# Minibinder design against 2-hydroxy-3-oxopropionate reductase

The target was 2-hydroxy-3-oxopropionate reductase from the Klebsiella/Raoultella group, possibly a single domain of it.

Target sequence: MSTLPKVAVLGLGAMGHAFASNLLKNGFTVAGWNRSPARGEDLQAHGLSLHATPQQAVADAEVIISMLADGEATLEVLAQIAPASQPQAIYCQMGTIGLPETRQAIACCGNFSQR

Starting binder: GSSSSRYTVLLEKISKRGRPVTLAFILKAGADAGAELKALLLKQAKKRKYKASVSPSEFESSEEVSFNPEKFDLLFDLIFDAYEKALNQ

In silico complex, binder last:
Amino acid sequence: MSTLPKVAVLGLGAMGHAFASNLLKNGFTVAGWNRSPARGEDLQAHGLSLHATPQQAVADAEVIISMLADGEATLEVLAQIAPASQPQAIYCQMGTIGLPETRQAIACCGNFSQR
Amino acid sequence: GSSSSRYTVLLEKISKRGRPVTLAFILKAGADAGAELKALLLKQAKKRKYKASVSPSEFESSEEVSFNPEKFDLLFDLIFDAYEKALNQ
């Protein structure tokens, strides 16, 4: 019997908070991180593992969901988590940061993962 | 090194408000697992009418070996549902 994948949600603004809440309701193991540490505290009562750094949030994740609000924040966080992520982790860019910034995020992950 | 250990799947759609939006997946899995995950994503994308672009060329090999996609089925469903809800706000 397969288990649900472990998920990290980076960015707990309105969209990220709602998504993390829905994952918890569906029985997923969810780690969360947000630049403002107060975001997501209410979800801890529902099982969210809230972490102080994005590196800590992704350490055990099989899927990493980025819901950060802007491209600069996204690229900065991607650089931080790349060495901390599992070798076979799936990265999903769900934040609406625009096509040029999305392409930069892809290039960042592609270059690093070839190590 | 392995050139087949990674897929990027870029999905594009015009939102209800007329804005082009993207959803991207970067699969750091080995070739067989990556191919299975890619196929699952493309099935969801086709059903939901996204325009899909796949890089690198691992998509063209399309070899499938034993892999249990049930582990990711629900998660991918929830990802697409959440993203489309956000597009329709």

All structures and outcomes described here were computed, and none was measured in an experiment.

## The strands and the second helix

The first mutant carried L23W, on the binder's second strand, where the leucine lay against target M94. It was inferior to the starting design by the score. The tryptophan still reached M94, but binder T22 lost its hydrogen bond to target T102, and binder I79 left target C92. The large ring may have disturbed the packing around it.

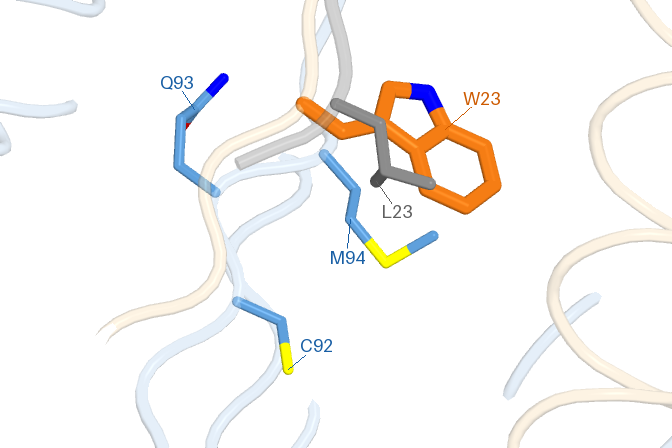
Binder L23W near target C92, Q93 and M94, with the old side chain gray, the new one orange and target residues blue. Only one of the repeated predictions is pictured each time, with dashes for its possible hydrogen bonds; the text counts only contacts that most of the models share.

In E12A+K71Q, the first-strand glutamate had only grazed target L99, while the second-helix lysine had rested on target T3 and P5 and formed a salt bridge with target E62. The score put this mutant far below the start. A12 had no steady contact, and Q71 hydrogen-bonded to T3 and E62. Giving up the charge pair may have been costly, but neither substitution was tested alone.

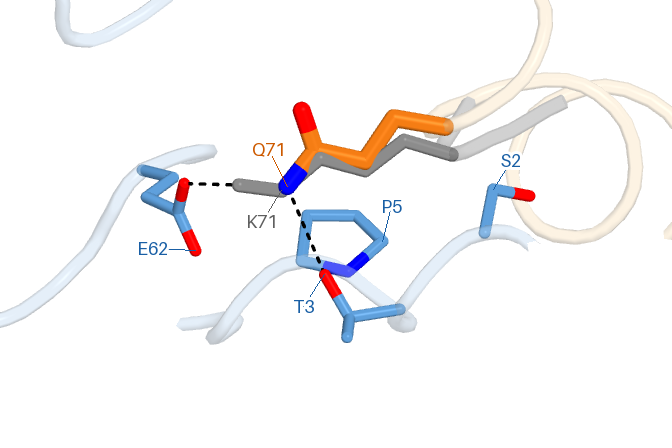
Binder K71Q with target S2, T3, P5 and E62.

F72Y added a hydroxyl to a second-helix ring that sat against target P5, V63 and I90. The mutant was level with the start. Tyrosine kept all three partners, suggesting that the hydroxyl was accommodated but added little.

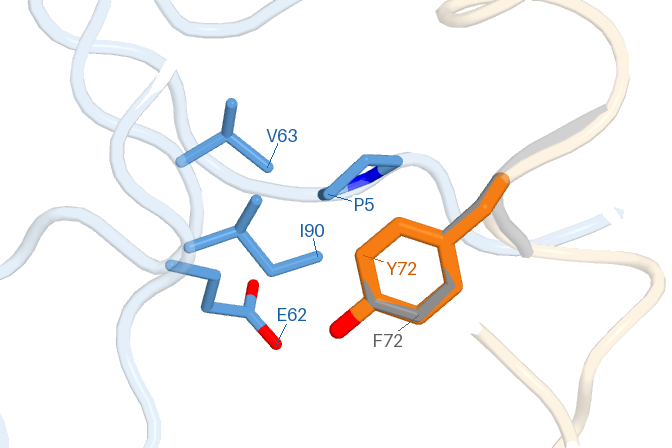
Binder F72Y with target P5, E62, V63 and I90.

L10Y+L78D changed a first-strand leucine that brushed target L99 and T102, and a second-helix leucine nestled against target L23, N26 and F28. This mutant was far inferior, and the model could not place it reliably on the target. A carboxylate would suit that largely nonpolar patch poorly, although the bulkier tyrosine could also have been responsible.

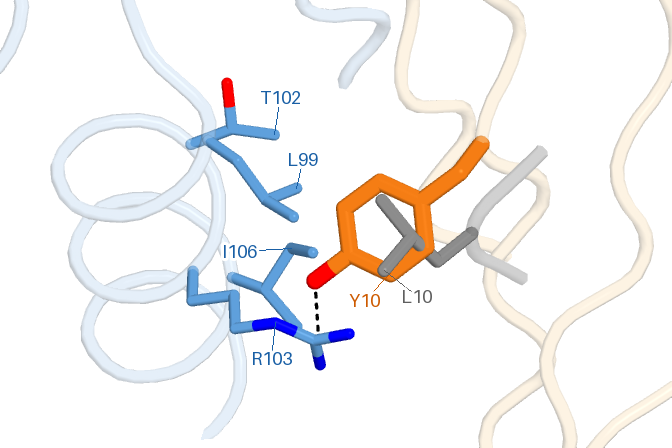
Binder L10Y with target L99, T102, R103 and I106.

F72M replaced the ring touching target P5, V63 and I90 with a flexible, nonpolar chain. Superior by the score, this mutant became the current lead. Methionine retained only P5, while binder N68 gained target S2 and binder K71 traded target P5 for L4. Its flexibility may have let this region settle against the target's N-terminus, though the contacts alone did not explain the gain.

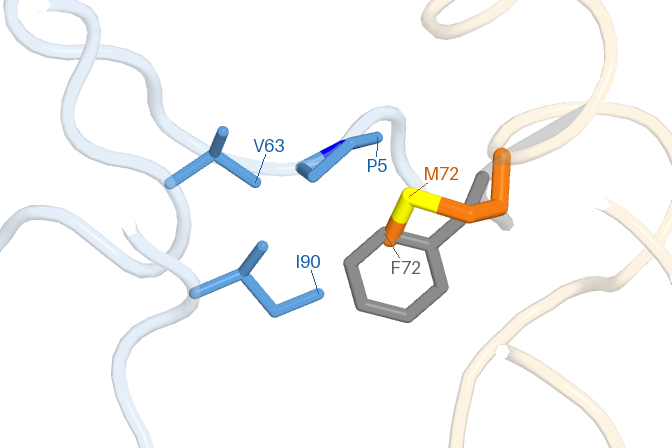
Binder F72M with target P5, V63 and I90.

## The paired strand and its surroundings

R6L removed a loop arginine that lay against target G110 and hydrogen-bonded to both its backbone and target S113. The mutant proved inferior to the current lead. Leucine made only glancing contact with those residues, and its side chain cannot donate hydrogen bonds, which probably accounted for the decline.

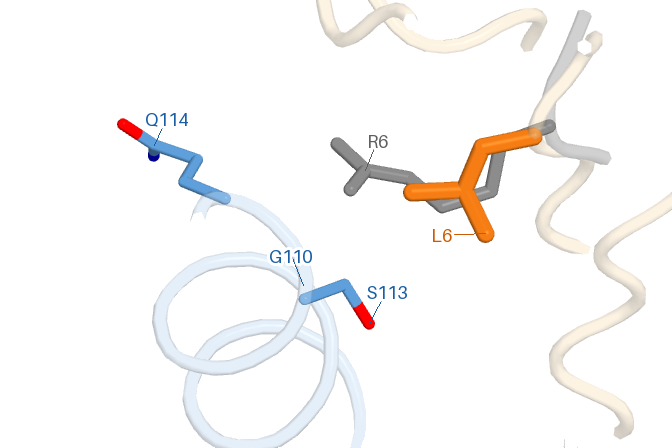
Binder R6L with target G110, S113 and Q114.

I26R+I79W altered two nonpolar contacts. Binder I26, on the second strand, paired its backbone with target Y91 and packed against Y91, I106 and C109; binder I79, on the second helix, touched target F19, I65, C92 and M94. The result was inferior by the score. R26 kept the strand pairing and hydrogen-bonded to the backbones of I106 and C109, but no longer packed against Y91 or I106. W79 reached target M15 and M67 and bonded to the M94 backbone, leaving I65 and C92. The binder shifted, and its R6 lost both hydrogen bonds. The new bonds apparently did not repay the disrupted fit, whichever substitution caused it.

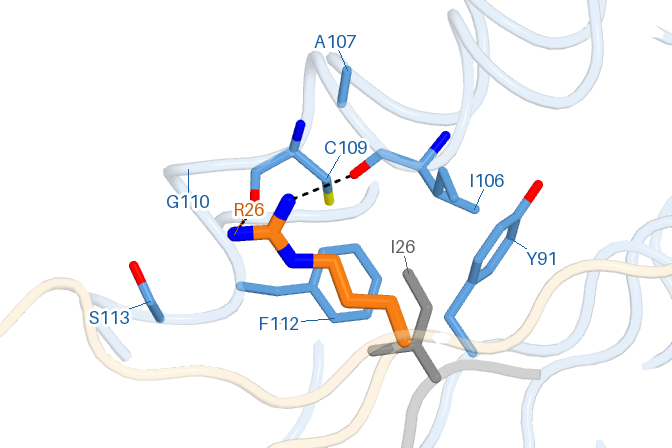
Binder I26R with target Y91, I106, C109, G110 and neighbouring residues.

K28L lay in the loop after the second strand, where the lysine touched target Q88 and F112. This mutant also scored as inferior. Leucine kept both partners and added target A89, so its own contacts did not explain the drop. A charged side chain may simply have suited this loop better.

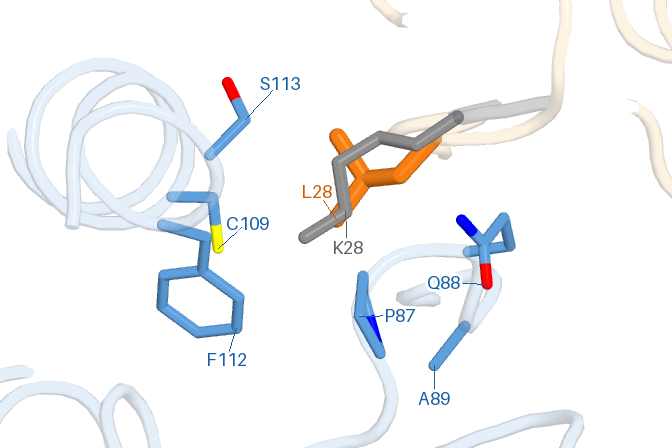
Binder K28L with target P87, Q88, A89 and F112 among the nearby residues.

S62P changed a binder loop serine that only skimmed target Q88. The score was essentially unchanged. Proline lightly touched target P87 and Q88, probably too peripherally for its rigidity to matter.

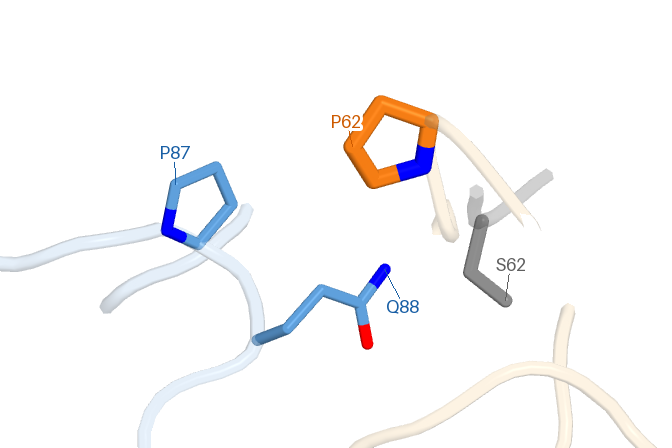
Binder S62P with target P87 and Q88.

L23Y put a different aromatic ring in place of the binder leucine beside target M94. The mutant was far inferior to the current lead. Tyrosine maintained that contact, but binder I79 again lost target C92, and binder R6 lost its bond to the target G110 backbone. As with tryptophan, the ring seemed to unsettle nearby packing.

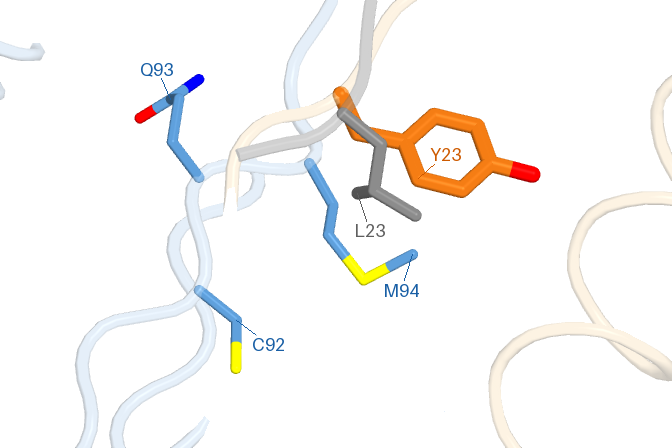
Binder L23Y with target C92, Q93 and M94.

R6E+L23E made acids of the binder arginine bonded to target G110 and S113 and the binder leucine on target M94. By the score, it was far inferior. E6 scarcely reached S113. E23 stayed on M94, but binder I26 lost target I106 and binder I79 lost target C92. Both substitutions plausibly hurt, one by removing hydrogen-bond donors and the other by placing charge in a nonpolar area, but their shares could not be separated.

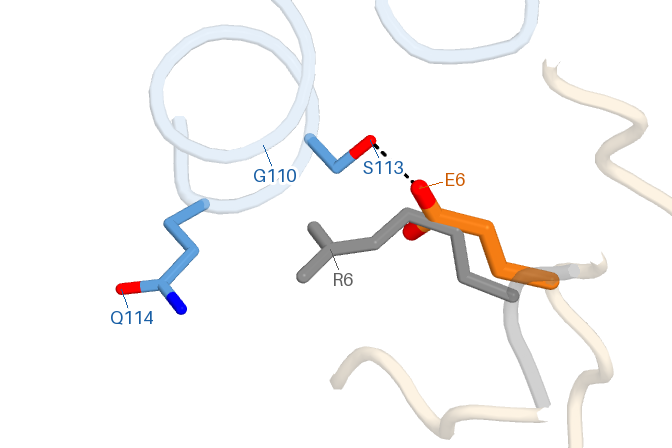
Binder R6E with target G110, S113 and Q114.

L27H replaced a second-strand leucine resting on target I90. The mutant was comparable to the current lead and was not kept. Histidine still touched I90, though the binder moved: its K28 gained a hydrogen bond to target S85, while its R6 lost the one to target G110. Gains and losses may have roughly cancelled.

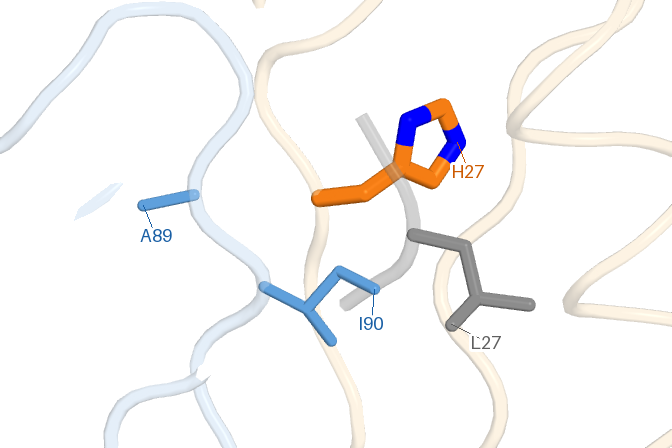
Binder L27H with target A89 and I90.

## The helix face, long loop and adjoining strand

L78I+I79L swapped two neighbouring isomers on the second helix. In the current lead, binder L78 touched target N26 and F28, and binder I79 touched target F19, I65, C92 and M94. The mutant was superior and became the current lead, carrying F72M with it. I78 added target N22 and L23, while L79 kept all its predecessor's partners except C92. Binder F25, M72 and Y83 also gained target M94, V63 and M15, respectively. Changing the branching while keeping size and hydrophobicity probably seated the helix better, with the credit belonging to the pair.

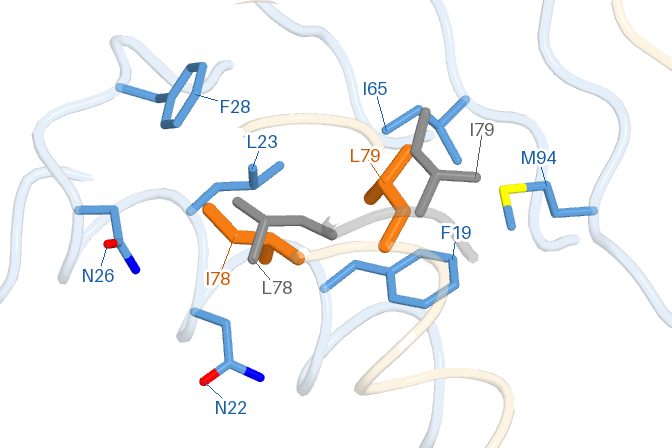
Binder L78I+I79L with target F19, N22, L23, N26, F28, I65 and M94.

S62E introduced a charge at the binder loop serine, which by then had no steady target contact. It tied, approximately, with the current lead. Glutamate found no lasting partner either, consistent with a position at the margin of the interface.

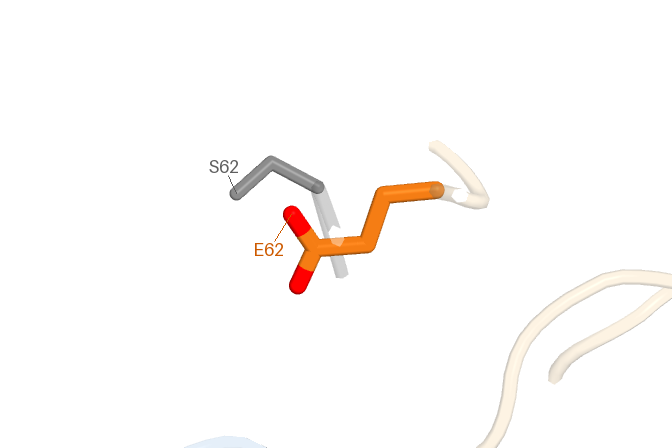
Binder S62E, with no target residue close enough to be drawn.

Next door, E63W replaced a binder glutamate that made only faint contact with target P87 and Q88. The score rated this mutant far inferior, and no dependable bound arrangement emerged. Such slight original contacts did not explain the outcome; the large indole may have crowded the target or altered the binder's loop.

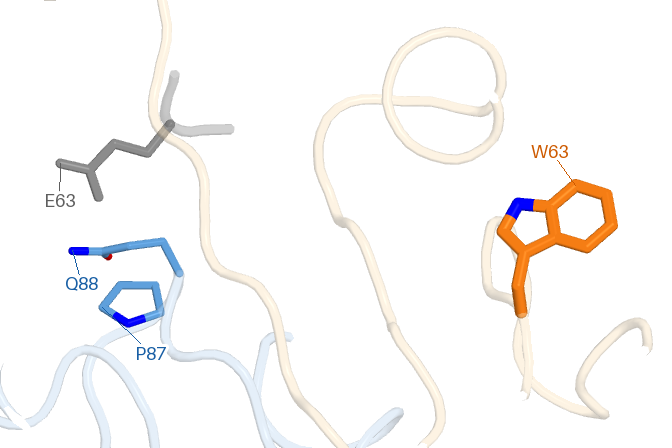
Binder E63W, overlaid on the earlier design's pose, with target P87 and Q88.

F25V shrank a second-strand residue that spanned target C92 and M94. It was inferior to the current lead. Valine kept C92 but not M94, suggesting that the longer ring was needed to cover both.

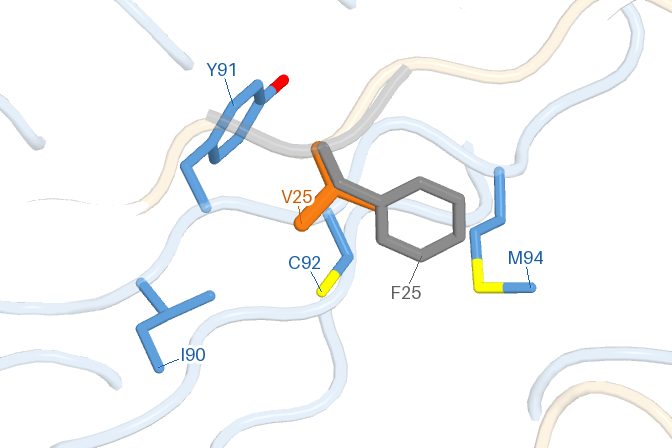
Binder F25V with target I90, Y91, C92 and M94.

## What the target asks of a binder

The best design carried F72M+L78I+I79L. It was far superior to the start by the score, and its interface was predicted with confidence.

Final binder: GSSSSRYTVLLEKISKRGRPVTLAFILKAGADAGAELKALLLKQAKKRKYKASVSPSEFESSEEVSFNPEKMDLLFDILFDAYEKALNQ

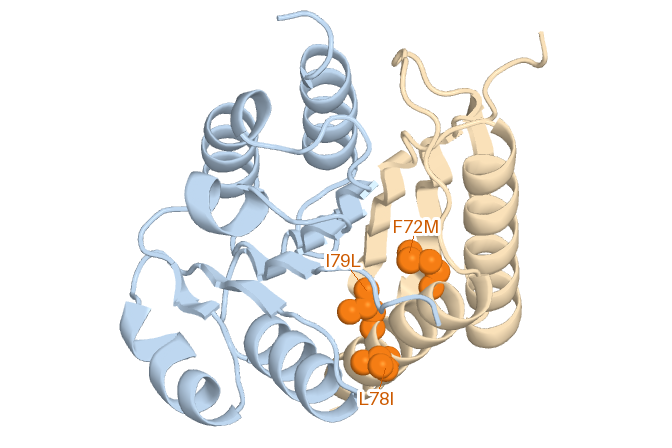
The whole final complex, with the target pale blue, the binder pale orange and side chains differing from the start as orange spheres.

The predictions favored a paired strand alongside a hydrophobic helix. Binder A24 and I26 formed backbone hydrogen bonds with target Q93 and Y91, and both packed against target I106. Between and beside them, binder position 25 did better with phenylalanine than valine over target C92 and M94. Binder position 23 favored leucine on M94, since tryptophan, tyrosine and a mutant containing glutamate all fared worse.

On the helix, the predictions favored flexible methionine at binder position 72, against target P5 and V63, and the aliphatic pair I78 and L79 across target F19, L23, F28, I65 and M94. Binder L74, L75, A82, Y83 and A86 completed that face but were never varied.

At the edges, the predictions favored keeping binder R6, K28 and E63 over hydrophobic replacements, although R6 was no longer a main contact in the final model. Binder position 62 tolerated proline and glutamate, and position 27 tolerated histidine. The patterns to avoid were added bulk at binder positions 23 and 63 and, on the weaker evidence of double mutants, charge at 23, 26 or 78, tryptophan at 79 and loss of the lysine at 71.